Side-chain changes in a minibinder against prefoldin subunit 3

The target is prefoldin subunit 3 from a protostome, part of a chaperone complex that hands unfolded proteins to a chaperonin.

Target sequence: MESGDSKELMEGPPDGKSYAGIPEADFVDDVDAYMAKPETAGMVDKVLKRLDEAHSKYKFMELNLINKRRKLKTQIPDLENSLRMIEKLQSEKDSKQDLETRFVLSDQVYAKATISPTDKVCLWLGANVMLEYTLDDAQELLTKNILSAKKNLAMIDHDLDFLRDQFTTTEVNMARVFNWDVKRRKATKSTE

Starting binder sequence: GPVEYVAVHLVIKAEYLDLLLRFADDNGFPYRVELIKEEGDYREYRVTIFASLSKDYKIFEANQ

The site spans two helical stretches of the target, Q75 to L89 and A138 to N145, and the strands and loops from L99 to Y133. The binder is 64 residues long, and all residues cited here with numbers up to 64 are its own; higher numbers belong to the target.

All structures and binding outcomes here are computed, not measured. Each trial makes one mutation in the baseline, the best design so far, and is compared with it.

1. V3R replaces a valine in the binder's first strand with a long, positively charged side chain. The starting design has no reliable placement on the target, so the partners of V3 are unknown. With V3R, the binder is expected to bind about as tightly. Its placement remains uncertain, and the baseline keeps valine.

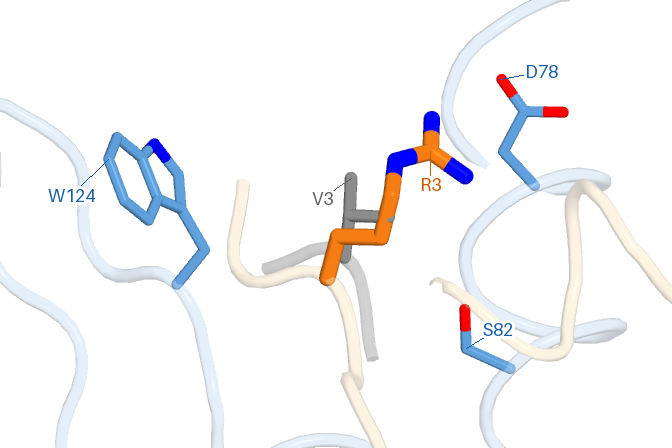
V3R with target D78, S82 and W124, showing the old side chain in gray, the new one in orange and target residues in blue. These views use one predicted model apiece and draw its polar contacts as dashes; some don't hold up in repeat predictions, and the text doesn't count them.

2. L10D puts a negative charge further along the same strand, in place of a leucine whose contacts are also unknown. The model estimates that L10D diminishes binding, so it is dropped. There is no dependable complex to explain this, although aspartate generally suits strands poorly and is costly to bury.

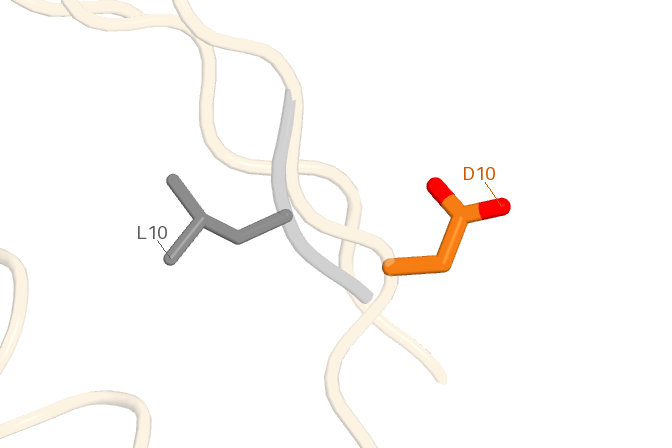
L10D, with the old binder laid onto the new pose and no target residue near enough to draw.

3. V3E gives position 3, still without assignable partners, an acidic side chain. The predicted affinity trails that of the baseline, and valine stays. Since arginine is tolerated here, the sign of the charge may matter, but the pose is too uncertain to show why.

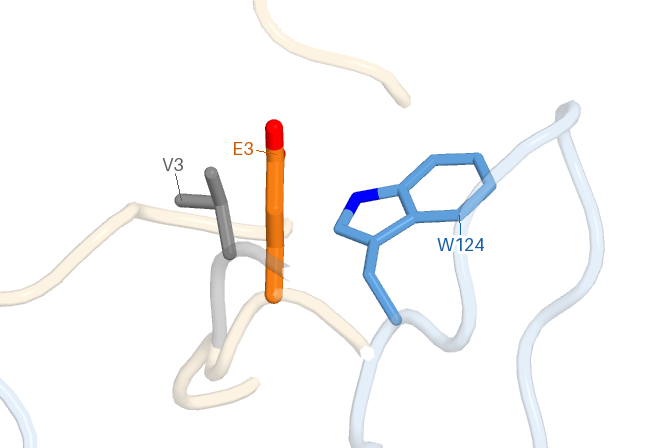
V3E beside target W124, with the old binder laid onto the new pose.

4. P2E exchanges a loop proline, whose contacts cannot yet be read, for glutamate. With P2E, the binder is expected to bind less tightly, so proline remains. Again, no trustworthy contacts emerge. Either the added charge or the loss of proline's rigidity could be responsible.

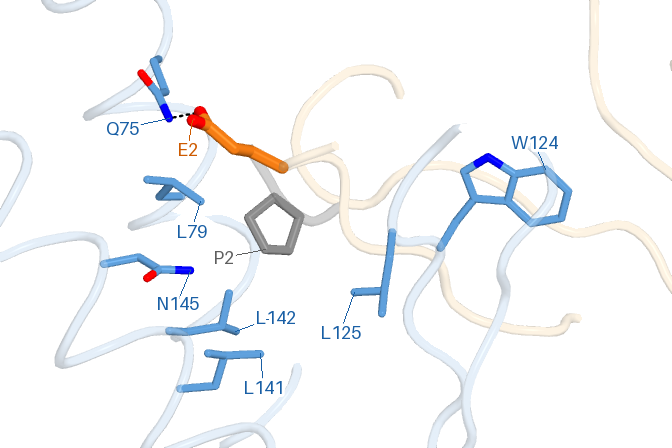
P2E with target Q75, L79, W124, L125, L141, L142 and N145.

5. E4F swaps a first-strand glutamate with no established partners for an aromatic ring. The model estimates that E4F greatly boosts binding, and this design becomes the baseline. The binder now has a defined pose, with F4 lying against target V121, L123, Y133, A138, L141 and L142. These form a hydrophobic pocket between strands and a helix, which probably rewards a nonpolar ring and offers a carboxylate little in return for shedding its water.

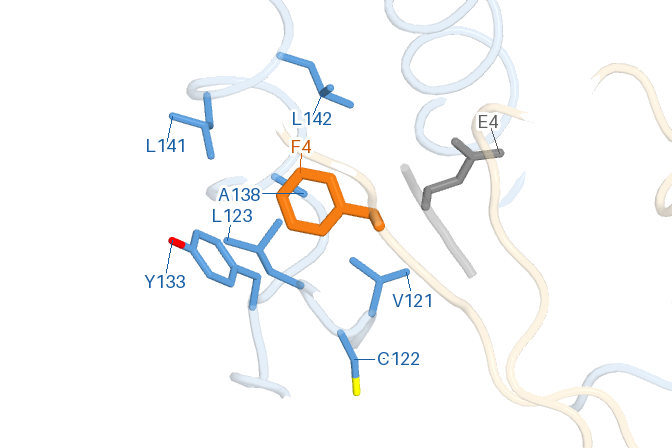
E4F with target V121, C122, L123, Y133, A138, L141 and L142.

6. F4Y adds a hydroxyl to the ring occupying that pocket. The predicted affinity falls below that of the baseline, which retains F4. Y4 still meets target L123, Y133, A138 and L142 but loses V121 and L141, while binder P2 trades L79, L141 and N145 for L123. The pocket likely accommodates the polar tip poorly, shifting this end of the binder.

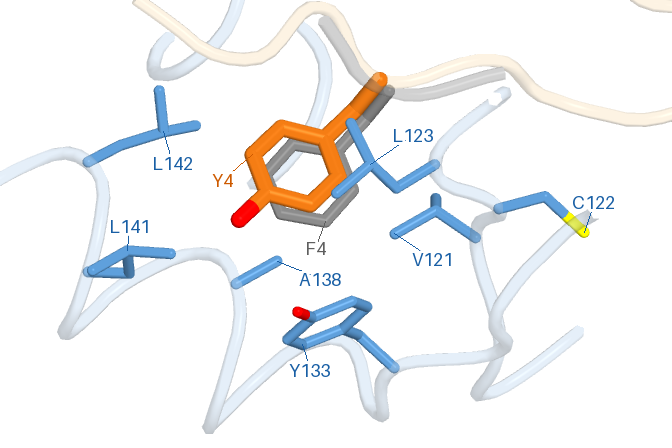
F4Y with target V121, C122, L123, Y133, A138, L141 and L142.

7. L10F enlarges a leucine that now rests on target strand residues F103, A111 and A113. With L10F, the binder is expected to bind less tightly, and leucine is kept. F10 reaches the same partners, while binder F50 loses its contact with target M130. The extra bulk finds nothing new to touch and may disturb how the binder's sheet sits.

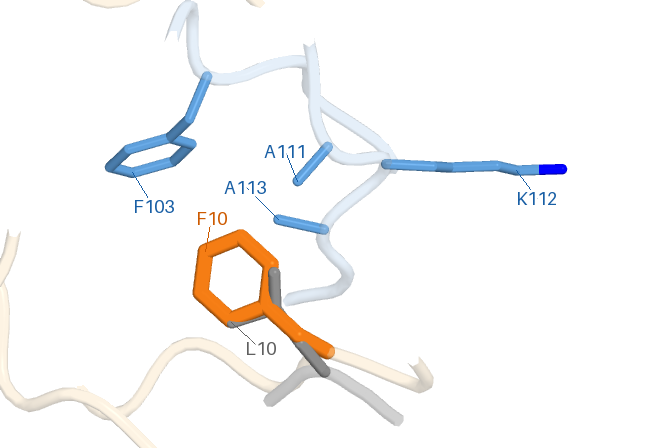
L10F with target F103, A111, K112 and A113.

8. F4M substitutes a flexible nonpolar chain for the ring in the pocket around target L123 and Y133. The model estimates that F4M weakens binding, so F4 stays. M4 keeps V121 and L123 but turns toward S82, M85 and I86, leaving Y133, A138, L141 and L142. Binder P2 and P30 also lose contacts, though N63 gains one with target E100. Hydrophobicity alone seems insufficient here, and the shape of the phenyl ring probably matters too.

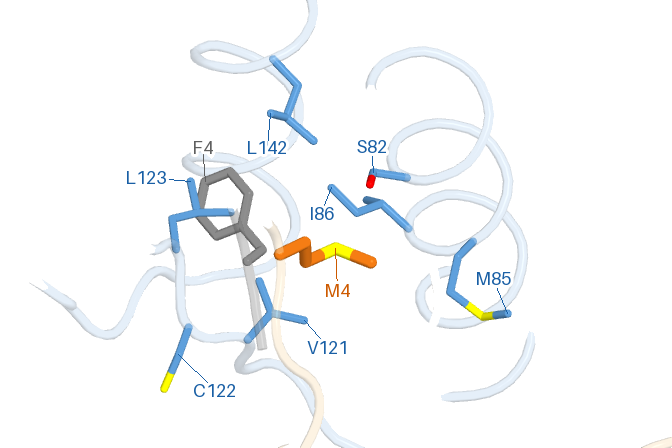
F4M with target S82, M85, I86, V121, C122, L123 and L142.

9. F50M makes the same exchange in the binder's third strand, where F50 touches target M130. The predicted affinity exceeds that of the baseline, and F50M is carried forward with E4F. M50 contacts both C122 and M130, perhaps because a flexible chain follows this strand surface better than a rigid ring. Elsewhere, binder F60 gains target R102, while P30 leaves M130 and the K55 backbone loses its hydrogen bond to N81.

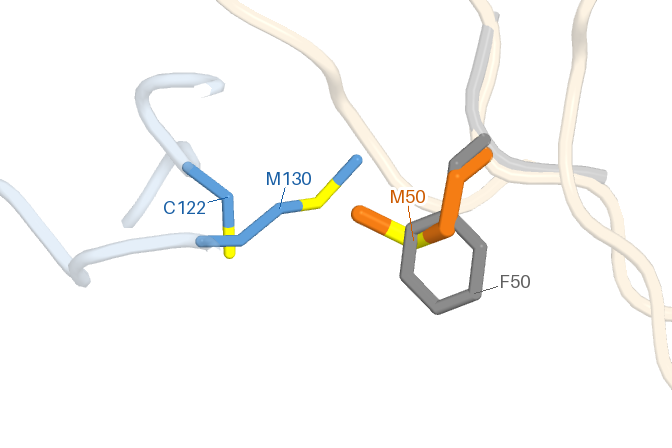
F50M with target C122 and M130.

10. F60W enlarges a ring in the binder's second helix, where F60 leans on target R102 and shares a backbone hydrogen bond with E100. With F60W, the binder is expected to bind about as tightly, so the baseline stands. W60 lies against M85 and L99 instead, and binder N63 also reaches L99. However, I59 leaves M85 and the K58 backbone loses its bond to T101, so gains and losses plausibly cancel.

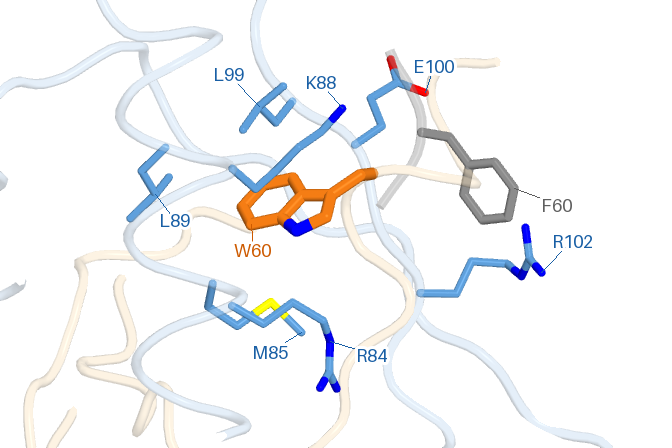
F60W with target R84, M85, K88, L89, L99, E100 and R102.

11. D56L replaces a second-helix aspartate, which forms a salt bridge with target R84, with leucine. The model estimates that D56L greatly strengthens binding, and it joins E4F and F50M in the baseline. L56 nestles against target M85 and I115. Nearby, binder L53 gains V121, S54 hydrogen-bonds to the D78 backbone, and Y57 moves from F103 to N81, while V6 loses I115 and K58 loses its backbone bond to T101. Covering nonpolar surface and reseating the helix likely outweigh the salt bridge, whose charges water can also satisfy.

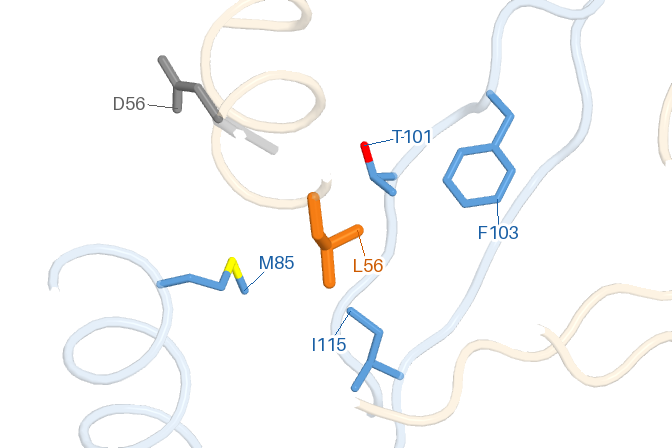
D56L with target M85, T101, F103 and I115, with the old binder laid onto the new pose.

12. L10A trims the leucine lying across target F103, A111, K112 and A113 to a methyl group. The predicted affinity roughly equals that of the baseline, which keeps L10. A10 only grazes K112, but binder I49 now meets F103 and may compensate. Alongside L10D and L10F, this suggests that position 10 tolerates shrinking better than added bulk or negative charge.

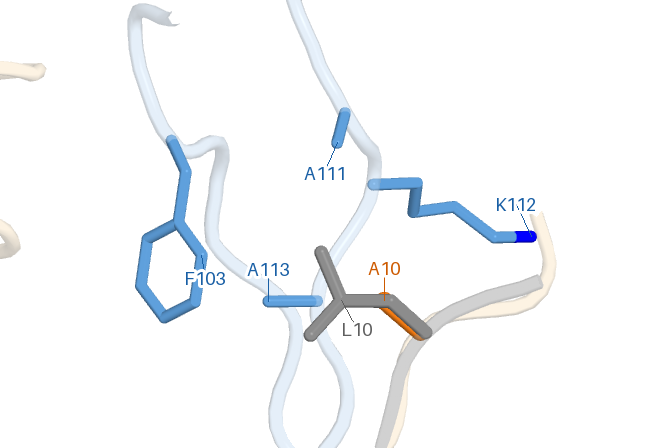
L10A with target F103, A111, K112 and A113.

13. L53I moves the branch point of a second-helix side chain that touches target S82, M85, I86 and V121. With L53I, the binder is expected to hold about as tightly, and leucine remains. I53 keeps all but V121. Binder S54 exchanges hydrogen bonds with D78 and S82 for packing against S82, and L56 gains F103. Either isomer appears to cover this face of the target helix adequately.

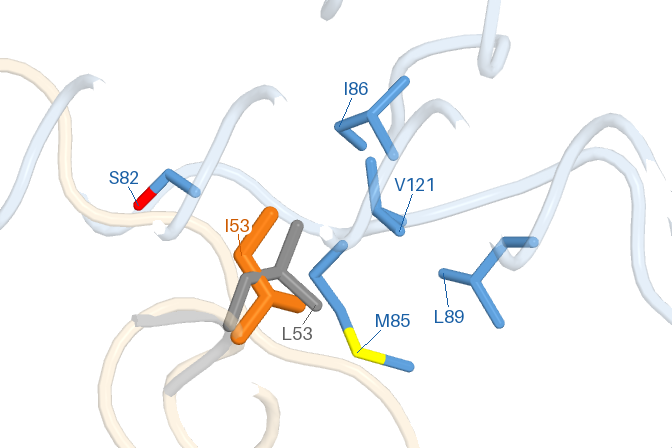
L53I with target S82, M85, I86, L89 and V121.

14. L19V shortens a residue in the binder's first helix that contacts target L105. The model estimates that L19V leaves binding essentially unchanged, and it is not adopted. V19 still reaches L105, so a smaller nonpolar group seems sufficient.

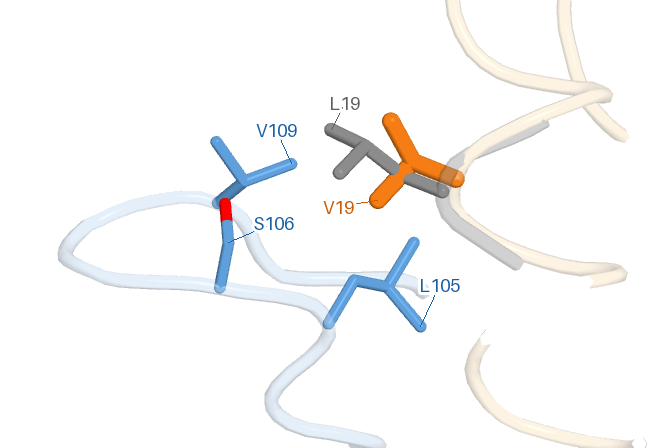
L19V with target L105, S106 and V109.

15. H9N alters a first-strand residue whose backbone hydrogen-bonds with target T114. The predicted affinity is close to that of the baseline, so histidine stays. N9 makes the same bonds, probably because they rely on main-chain atoms that both residues share.

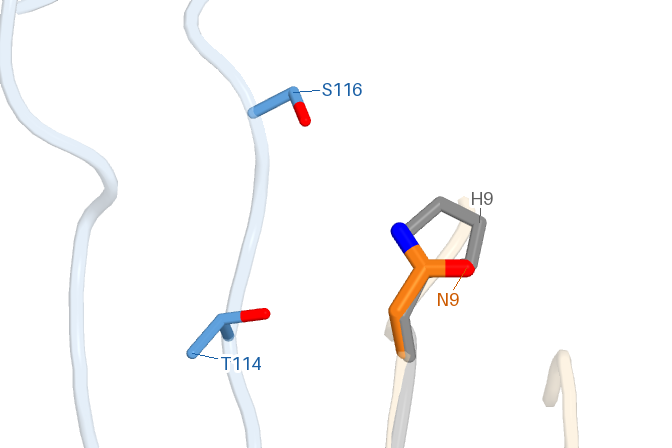
H9N with target T114 and S116.

16. V3L lengthens the valine whose backbone now pairs with that of target W124. With V3L, the binder is expected to bind much as before, and valine is retained. L3 preserves the hydrogen bond and adds side-chain contact with W124. The contacts do not explain why this brings no clear gain.

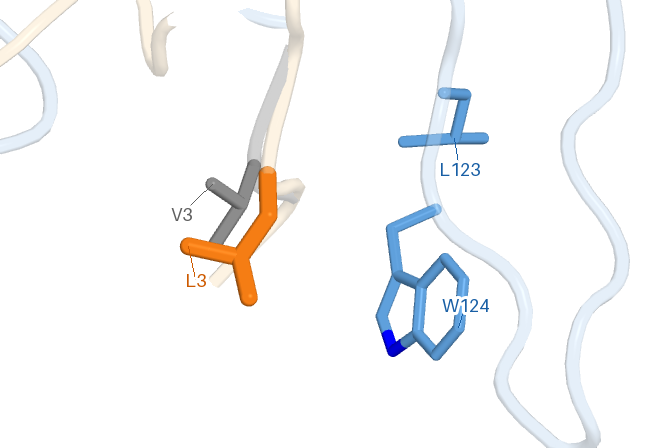
V3L with target L123 and W124.

The best design overall is E4F+F50M+D56L, which has a confidently modelled interface and is predicted to bind far better than the start.

Final binder sequence: GPVFYVAVHLVIKAEYLDLLLRFADDNGFPYRVELIKEEGDYREYRVTIMASLSKLYKIFEANQ

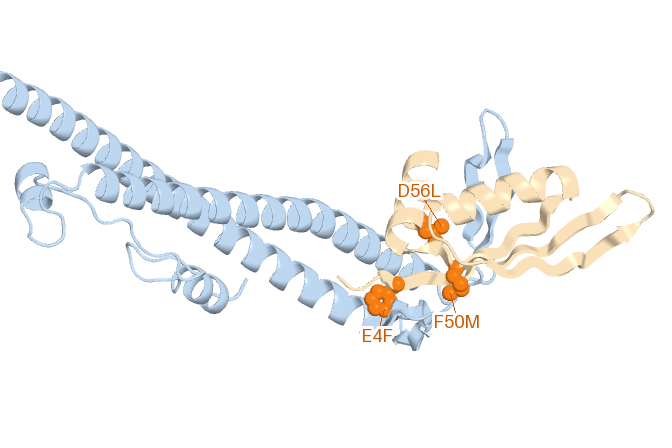
The final complex, with the target in pale blue, the binder in pale orange and the side chains changed by E4F+F50M+D56L as orange spheres.

Against this target, the predictions favor backbone pairing supported by well-fitted nonpolar side chains. Binder V3, Y5 and H9 pair with target W124, C122 and T114. Position 4 does best with phenylalanine in the pocket around L123, Y133 and L142, position 50 with flexible methionine over C122 and M130, and position 56 with leucine against M85 and I115.

The binder's second helix also covers target M85 with leucine or isoleucine at 53 and aromatic rings at 57 and 60, while L19, L20 and F23 in the first helix gather around target L105. Polar links run from binder S54 and K58 to target D78, and from N63 to T101 and R102, although no trial mutates these residues.

The predictions disfavor acidic residues at binder positions 4 and 56 and, without a structural explanation, at 2, 3 and 10. They also argue against replacing F4 with tyrosine or methionine, and against phenylalanine at 10 or 50. The conservative swaps tried at 3, 9, 19 and 53 make little predicted difference.